Side-chain requirements of a minibinder for odorant-binding protein 76a

A surface that mixes hydrophobic, amide and charged side chains poses a problem of balance: a binder must cover the nonpolar groups without stripping water from polar ones that it cannot pair. The site considered here, on odorant-binding protein 76a (isoform A) from Cyclorrhapha, is a largely helical surface of this kind, and the binder is a helical miniprotein of 87 residues. All structures and outcomes described below are computational predictions, and none has been measured in an experiment.

Target sequence: MRLNKYKDPLPLLVHSPNCRRYRSWQLLLGLLLLWPELCGGVNMQQFIQSLDMMRNGCMVKFKVPMEILNRIRDGDFDMEPNQDLLCYTKCVAQLAGVLTKKGEFSVSKAFAQVPIILPPELQTPAKNALTHCKEAQNAHKDTCAKVFYISKCMADFDRAHFKFP

Starting binder sequence: NDDDEDAGTPLGRLRKMLQDLKNLRHRLAMFNYMFIQPKIDDLEEDEDDLSEDGKEELRRLRIIKTIIMTLIIIVTIMITIVRMMMQ

A model of the two together, with the target as the first chain:
Amino acid sequence: MRLNKYKDPLPLLVHSPNCRRYRSWQLLLGLLLLWPELCGGVNMQQFIQSLDMMRNGCMVKFKVPMEILNRIRDGDFDMEPNQDLLCYTKCVAQLAGVLTKKGEFSVSKAFAQVPIILPPELQTPAKNALTHCKEAQNAHKDTCAKVFYISKCMADFDRAHFKFP
Amino acid sequence: NDDDEDAGTPLGRLRKMLQDLKNLRHRLAMFNYMFIQPKIDDLEEDEDDLSEDGKEELRRLRIIKTIIMTLIIIVTIMITIVRMMMQ
Repeated sequence: MRLNKYKDPLPLLVHSPNCRRYRSWQLLLGLLLLWPELCGGVNMQQFIQSLDMMRNGCMVKFKVPMEILNRIRDGDFDMEPNQDLLCYTKCVAQLAGVLTKKGEFSVSKAFAQVPIILPPELQTPAKNALTHCKEAQNAHKDTCAKVFYISKCMADFDRAHFKFP
Repeated sequence: NDDDEDAGTPLGRLRKMLQDLKNLRHRLAMFNYMFIQPKIDDLEEDEDDLSEDGKEELRRLRIIKTIIMTLIIIVTIMITIVRMMMQ
């Protein structure tokens, strides 16, 4: 029960006239305006935007040719990956929230992200591919390789419904 | 372009604006989800052991999150206004 020391530092911001006005105004407008969007789903355009955001976040960390990134976008993993490509795939998996704290791919976390990240038309195909490929990571010890090869398995299983960051 | 007749009508312009606003809101939400909230969660897990640099970083991240949430509310208001105009 010693968690109350984590009270946020916002007491100073709350006492600010600007902070109070923002907080009160934000809450009131948010409550009034969220009604029509209570269960907003991800559509295909928004899904592609999320893929582009993940790509942009990871391509600055790992030097992967754009040609290779464009091939894996559509499920073409038929190349000999170098370490930069392997760890690029792990980087996007981290952004998608499907890694454990130890940096290993989690099948359970991947299933949990399906309704959050994917548009409806890709959800059942992704569940089927993930079920089929859930053991593919076990052939590899390198956590970067684990992500690359489970992604390759899923792409090979159902390329028509596969998109990668 | 003559091939895009929705873009040329007043209702078509409102539909495009509505979609653009929804996409902007999605980008703001995903930026927070991917880049901001995970860092906040990591720092808060060990908050008692944070250095002064770590405490400052946590404070900056909380401010950034507040700004993003405020922008999401503003965009949601704009979405509602555009929907009213389409009725």

In the starting model, the binder's first helix supplies most of the interface. It runs past the target's E37, a polar stretch comprising Q45, Q46, Q49 and S50, and a hydrophobic patch formed by M53, M54 and L95. The second helix adds contacts with target L33 and E37. Each step changes binder residues in the best design so far and is judged against that design.

1. T70L/I77M scores about level with the starting design, which is retained. Both positions lie in the second helix, and neither holds a consistent contact with the target before or after the change. Although the binder shifts its pose, the new nonpolar side chains appear to find nothing useful to cover.

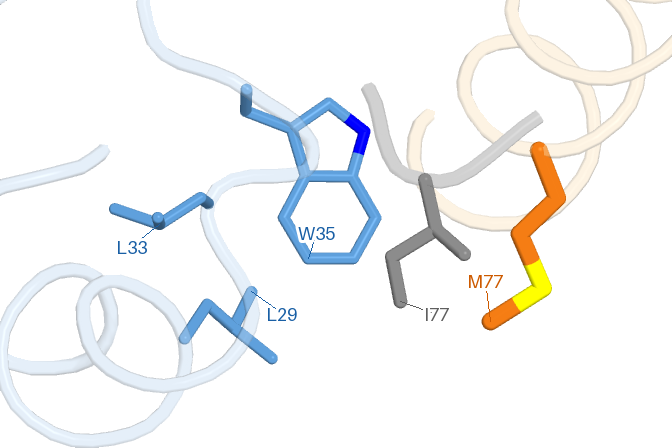
The I77M change near target L29, L33 and W35, with the old side chain in gray, the new one in orange and the target's residues in blue. Throughout, dashed lines are the polar contacts of just the one model drawn; the discussion ignores those that don't recur across predictions.

2. H26T/M30F is predicted to diminish binding sharply and is discarded. In the first helix, H26 rests against target Q46 and hydrogen-bonds to both its backbone and S50, while binder M30 lies against target M53. The variant cannot be placed reliably, so its contacts are unknown. Threonine may be too short to reach the histidine's partners, and a rigid phenyl ring may fit poorly where a flexible methionine sat, but the two effects cannot be separated.

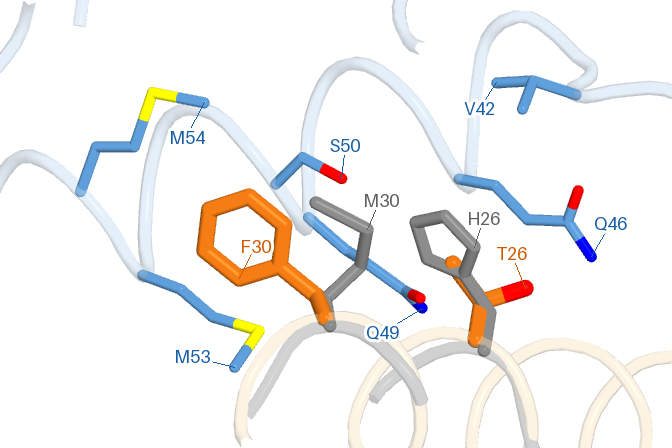
H26T and M30F, overlaid on the earlier design's pose, with target Q46, S50 and M53 and their neighbours.

3. N23L/M34L leaves predicted binding essentially unchanged, and the starting design stays. Binder N23 lay against target Q49; L23 instead leans on Q45 and Q46 and makes a backbone hydrogen bond to Q49. Binder L34 keeps the methionine's contacts with target M54 and L95 but gives up S50 and M53. In the shifted pose, binder H26 and M30 pick up target Q49 and S50, respectively, so gains may offset losses.

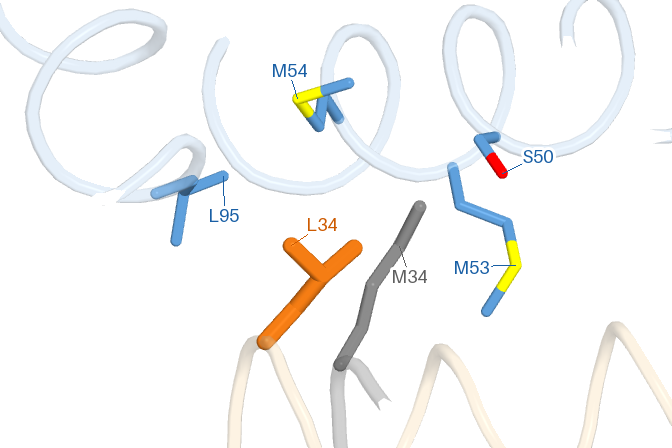
M34L among target S50, M53, M54 and L95.

4. F35H/E47K scores below the best design so far and is not kept. Binder F35, in the first helix, covers target G57 and L95, whereas E47 sits in a binder loop with no lasting target contact. The variant's position on the target is uncertain. Glycine leaves a shallow spot on a helix that a nonpolar ring can cover well, which makes the more polar histidine the likelier cause, although the charge reversal could contribute.

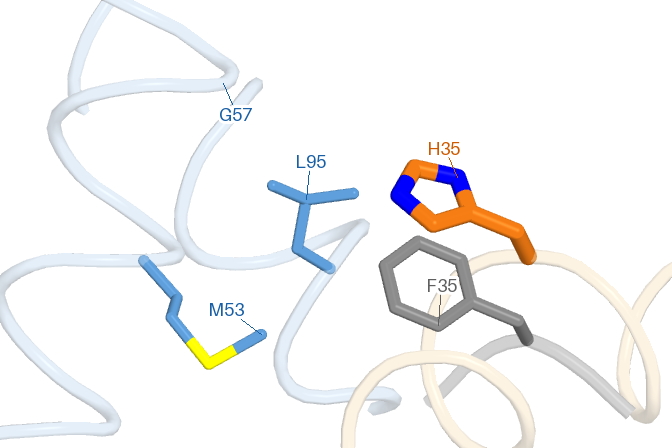
F35H beside target M53, G57 and L95.

5. With N23I/E45D, the design scores far below the starting one, and both changes are dropped. Before the change, binder N23 meets target Q49 and binder E45 forms a salt bridge with K101 in a target loop; afterwards, no dependable arrangement emerges. Isoleucine branches close to the backbone and may be harder to accommodate than the leucine of step 3. Aspartate keeps the negative charge but shortens its reach, so either change could be responsible.

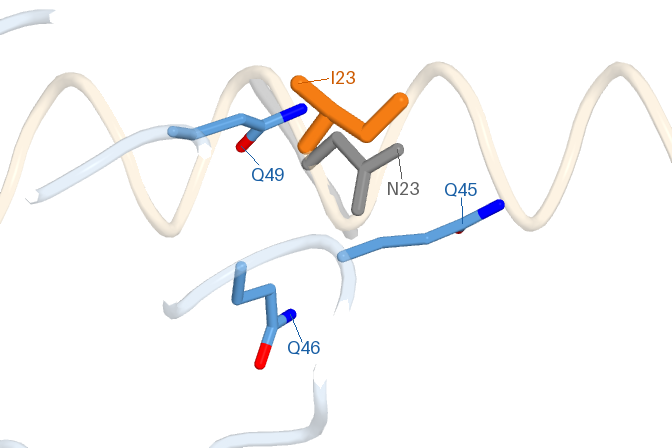
N23I, superimposed on the earlier design's pose, with target Q45, Q46 and Q49.

6. K22R/R27K is predicted to boost binding, and the variant becomes the best design so far. Binder K22 only grazed target E37 and Q46, but R22 forms a salt bridge with E37, plausibly because its guanidinium group reaches farther and pairs well with a carboxylate. Binder K27 keeps the contact with target Q49 and loses that with M53 in this model. The pose also shifts, bringing binder I79 against E37. The new salt bridge is an attractive explanation, though neither change is tested alone.

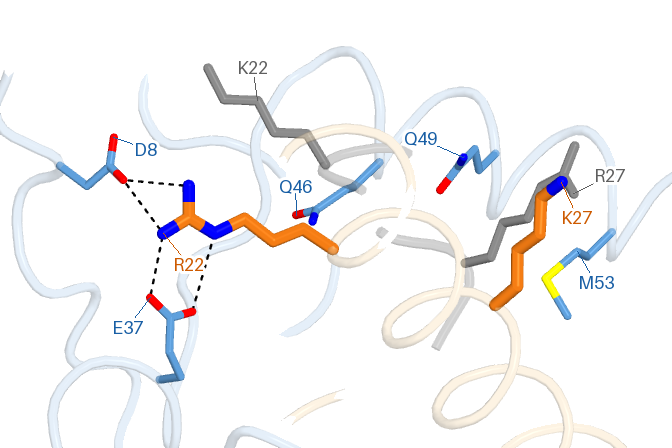
K22R and R27K with target D8, E37, Q46, Q49 and M53.

7. M34Y/I73Y scores far below the design from step 6 and is rejected. Binder M34 nestles among target S50, M53, M54 and L95, while I73, in the binder's second helix, has no regular partner on the target. The modelled complex of the variant is too uncertain to interpret. A site that accepts methionine, and apparently leucine, may lack room for a rigid ring with a hydroxyl group, though an effect of I73Y on the binder's own fold cannot be excluded.

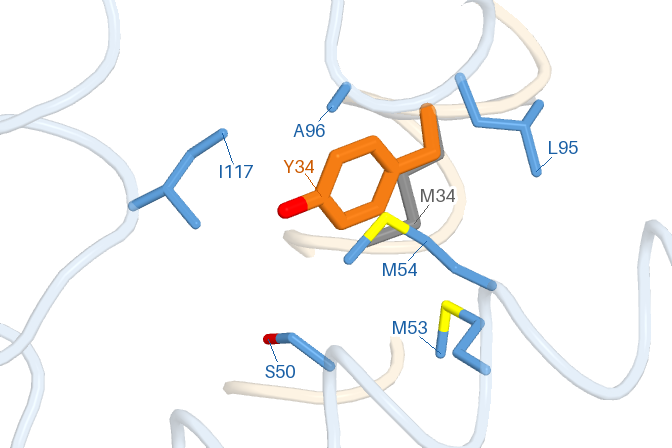
M34Y with target S50, M53, M54, L95, A96 and I117.

8. N23Y/T80V is predicted to diminish binding greatly, so neither change is carried forward. In the best design so far, binder N23 lies against target Q49 and binder T80 against target L34. The variant has no well-defined placement. Tyrosine may be too bulky beside the target's glutamines; valine is close to threonine in size but lacks its hydroxyl. The contacts do not settle which matters more.

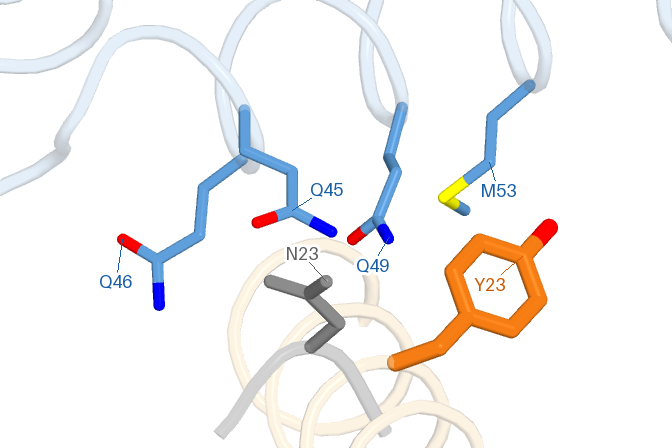
N23Y near target Q45, Q46, Q49 and M53.

9. A29D/Q37W makes no appreciable difference to predicted binding and is not adopted. Neither of the original first-helix residues engages the target consistently. After a shift in pose, binder D29 brushes target Y22 and binder W37 brushes target Y6. Even a large aromatic group seems to add little when its contact is so marginal.

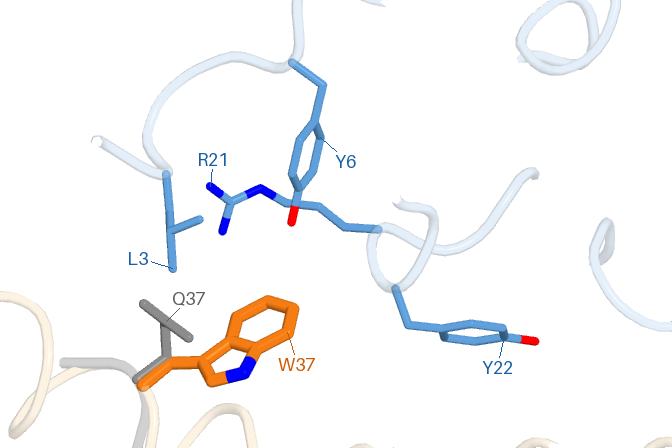
Q37W with target L3, Y6, R21 and Y22.

10. I77T/R83K scores below the best design so far, which remains that of step 6. In the second helix, R83 both lies against target E37 and forms a salt bridge with it; K83 keeps the bridge but loses the close packing. The pose moves, and binder T77 gains only a glancing contact with target L33. Positive charge alone may therefore be insufficient at position 83, although threonine, a poorer helix former, could also carry a cost at 77.

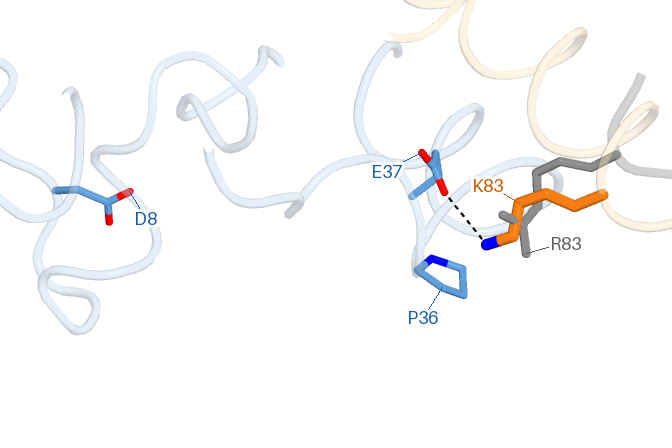
R83K beside target D8, P36 and E37.

11. R22E/K27Q is predicted to diminish binding and is set aside. Binder E22 loses the salt bridge to target E37 and merely skims Q46, while binder Q27 trades a firm contact with target Q49 for faint ones with Q49 and M53. As the pose shifts, binder I79 also leaves E37. Replacing a cation with a carboxylate near a target glutamate should be unfavourable, consistent with the reading of step 6, but the lost charge at position 27 may share the blame.

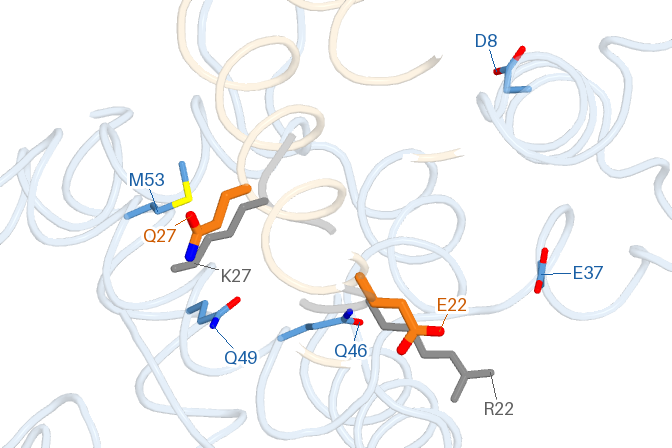
R22E and K27Q with target D8, E37, Q46, Q49 and M53.

12. F31H/Y33K scores far above the design from step 6 and replaces it as the best design so far. Binder K33 preserves the hydrogen bond that tyrosine made to target Q113 and, in a shifted pose, also lies along I117. Lysine plausibly suits this spot because its amino group can serve the amide while its methylene chain covers the isoleucine. Binder residue 31 has only slight contact with target M53 in either form. These modest differences do not fully explain so large a gain, and the credit belongs to the pair.

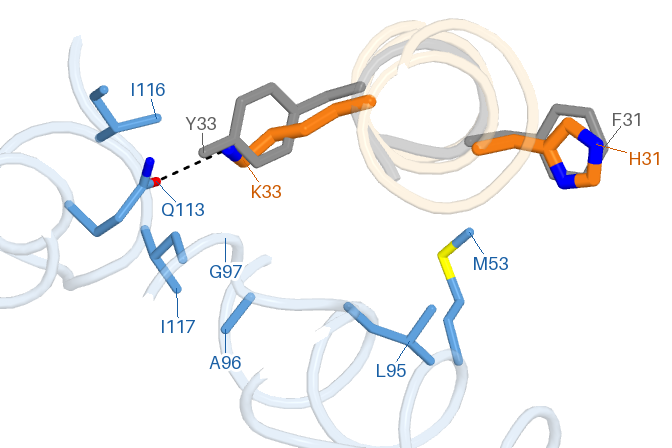
Y33K and F31H with target residues including M53, L95, Q113, I116 and I117.

13. M30Y/R83Y is predicted to diminish binding severely and is not retained. Binder M30 covers target M53, and binder R83 now rests on both P36 and E37 of the target while keeping its salt bridge. No trustworthy pose is obtained for the variant. Tyrosine cannot supply the charge at 83, and at 30 it introduces a ring, as in step 2; either could disrupt the interface.

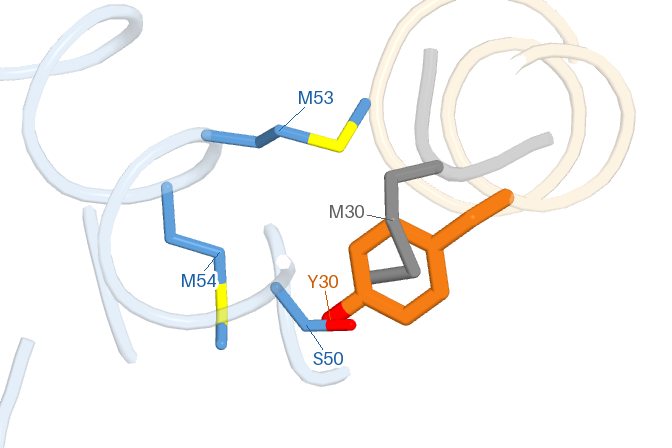
M30Y next to target S50, M53 and M54.

14. M30V/R83W scores far below the best design so far and is discarded. Binder V30 still meets target M53, but W83 loses the contacts with target P36 and E37, including the salt bridge, and only grazes W35. Other contacts lapse too: binder K33 leaves target I117, M34 leaves M53, and I79 leaves E37. Every variant lacking R83 has fared worse, which suggests that this arginine is an anchor, although each carries a second change.

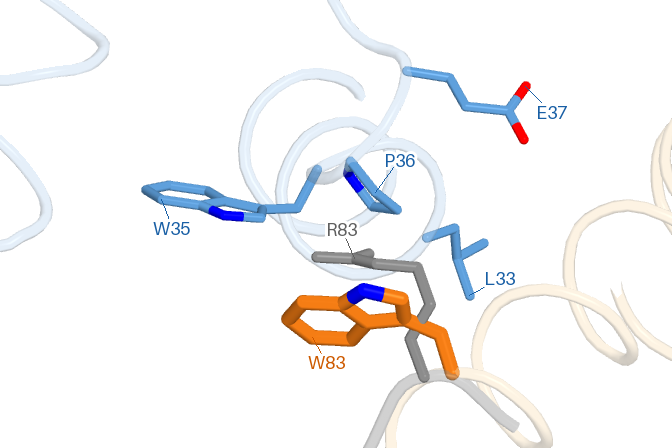
R83W with target L33, W35, P36 and E37.

15. H26F/E45D is predicted to diminish binding, so the design from step 12 stands. Binder F26 lies against target V42, Q46 and S50 but cannot make the histidine's hydrogen bonds to S50 and the Q46 backbone. Binder D45 retains the salt bridge with target K101. The missing hydrogen bonds are thus the more evident cause, though E45D also appears in step 5 and may have a cost of its own.

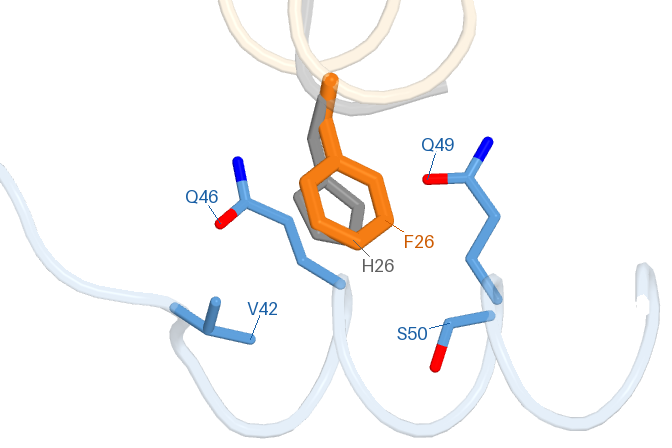
H26F among target V42, Q46, Q49 and S50.

The best design overall is that of step 12. It carries K22R/R27K/F31H/Y33K, scores far above the starting design and has a confidently predicted interface.

Final binder sequence: NDDDEDAGTPLGRLRKMLQDLRNLRHKLAMHNKMFIQPKIDDLEEDEDDLSEDGKEELRRLRIIKTIIMTLIIIVTIMITIVRMMMQ

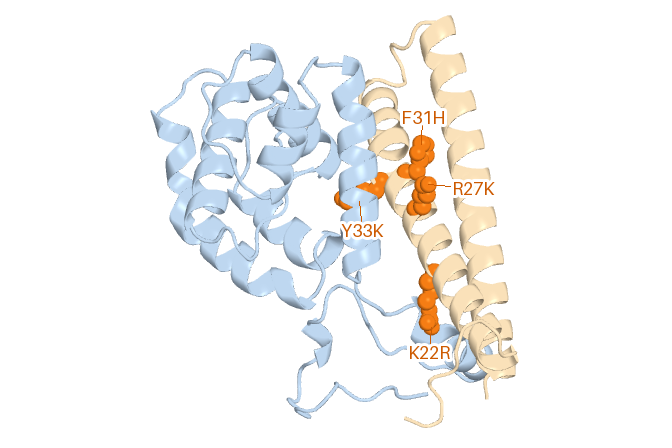
The whole final complex, with the target in pale blue, the binder in pale orange and the side chains that differ from the start as orange spheres.

The predictions favor a binder that answers each part of this site with matching chemistry, although paired changes make each single-position preference an inference. Target E37 is best met by arginines at binder positions 22, 25 and 83, with binder I79 alongside and T80 against target L33 and L34. The polar stretch favors hydrogen-bonding partners: binder H26 for target Q46 and S50, and binder Q19 and N23 for target Q45, with binder K27 lying across Q49 and M53. The hydrophobic patch is well served by flexible nonpolar chains at binder positions 30 and 34 and a phenylalanine at 35. Binder K33, introduced together with H31, spans target Q113 and I117, and binder E45 pairs with target K101.

The same predictions argue against an acid at binder position 22, replacement of R83, loss of the hydrogen bonds at 26, aromatic rings at 23, 30 or 34, and a polar ring at 35. Isoleucine at 23 and aspartate at 45 are also suspect, and adding nonpolar bulk at positions that scarcely reach the target brings no predicted gain.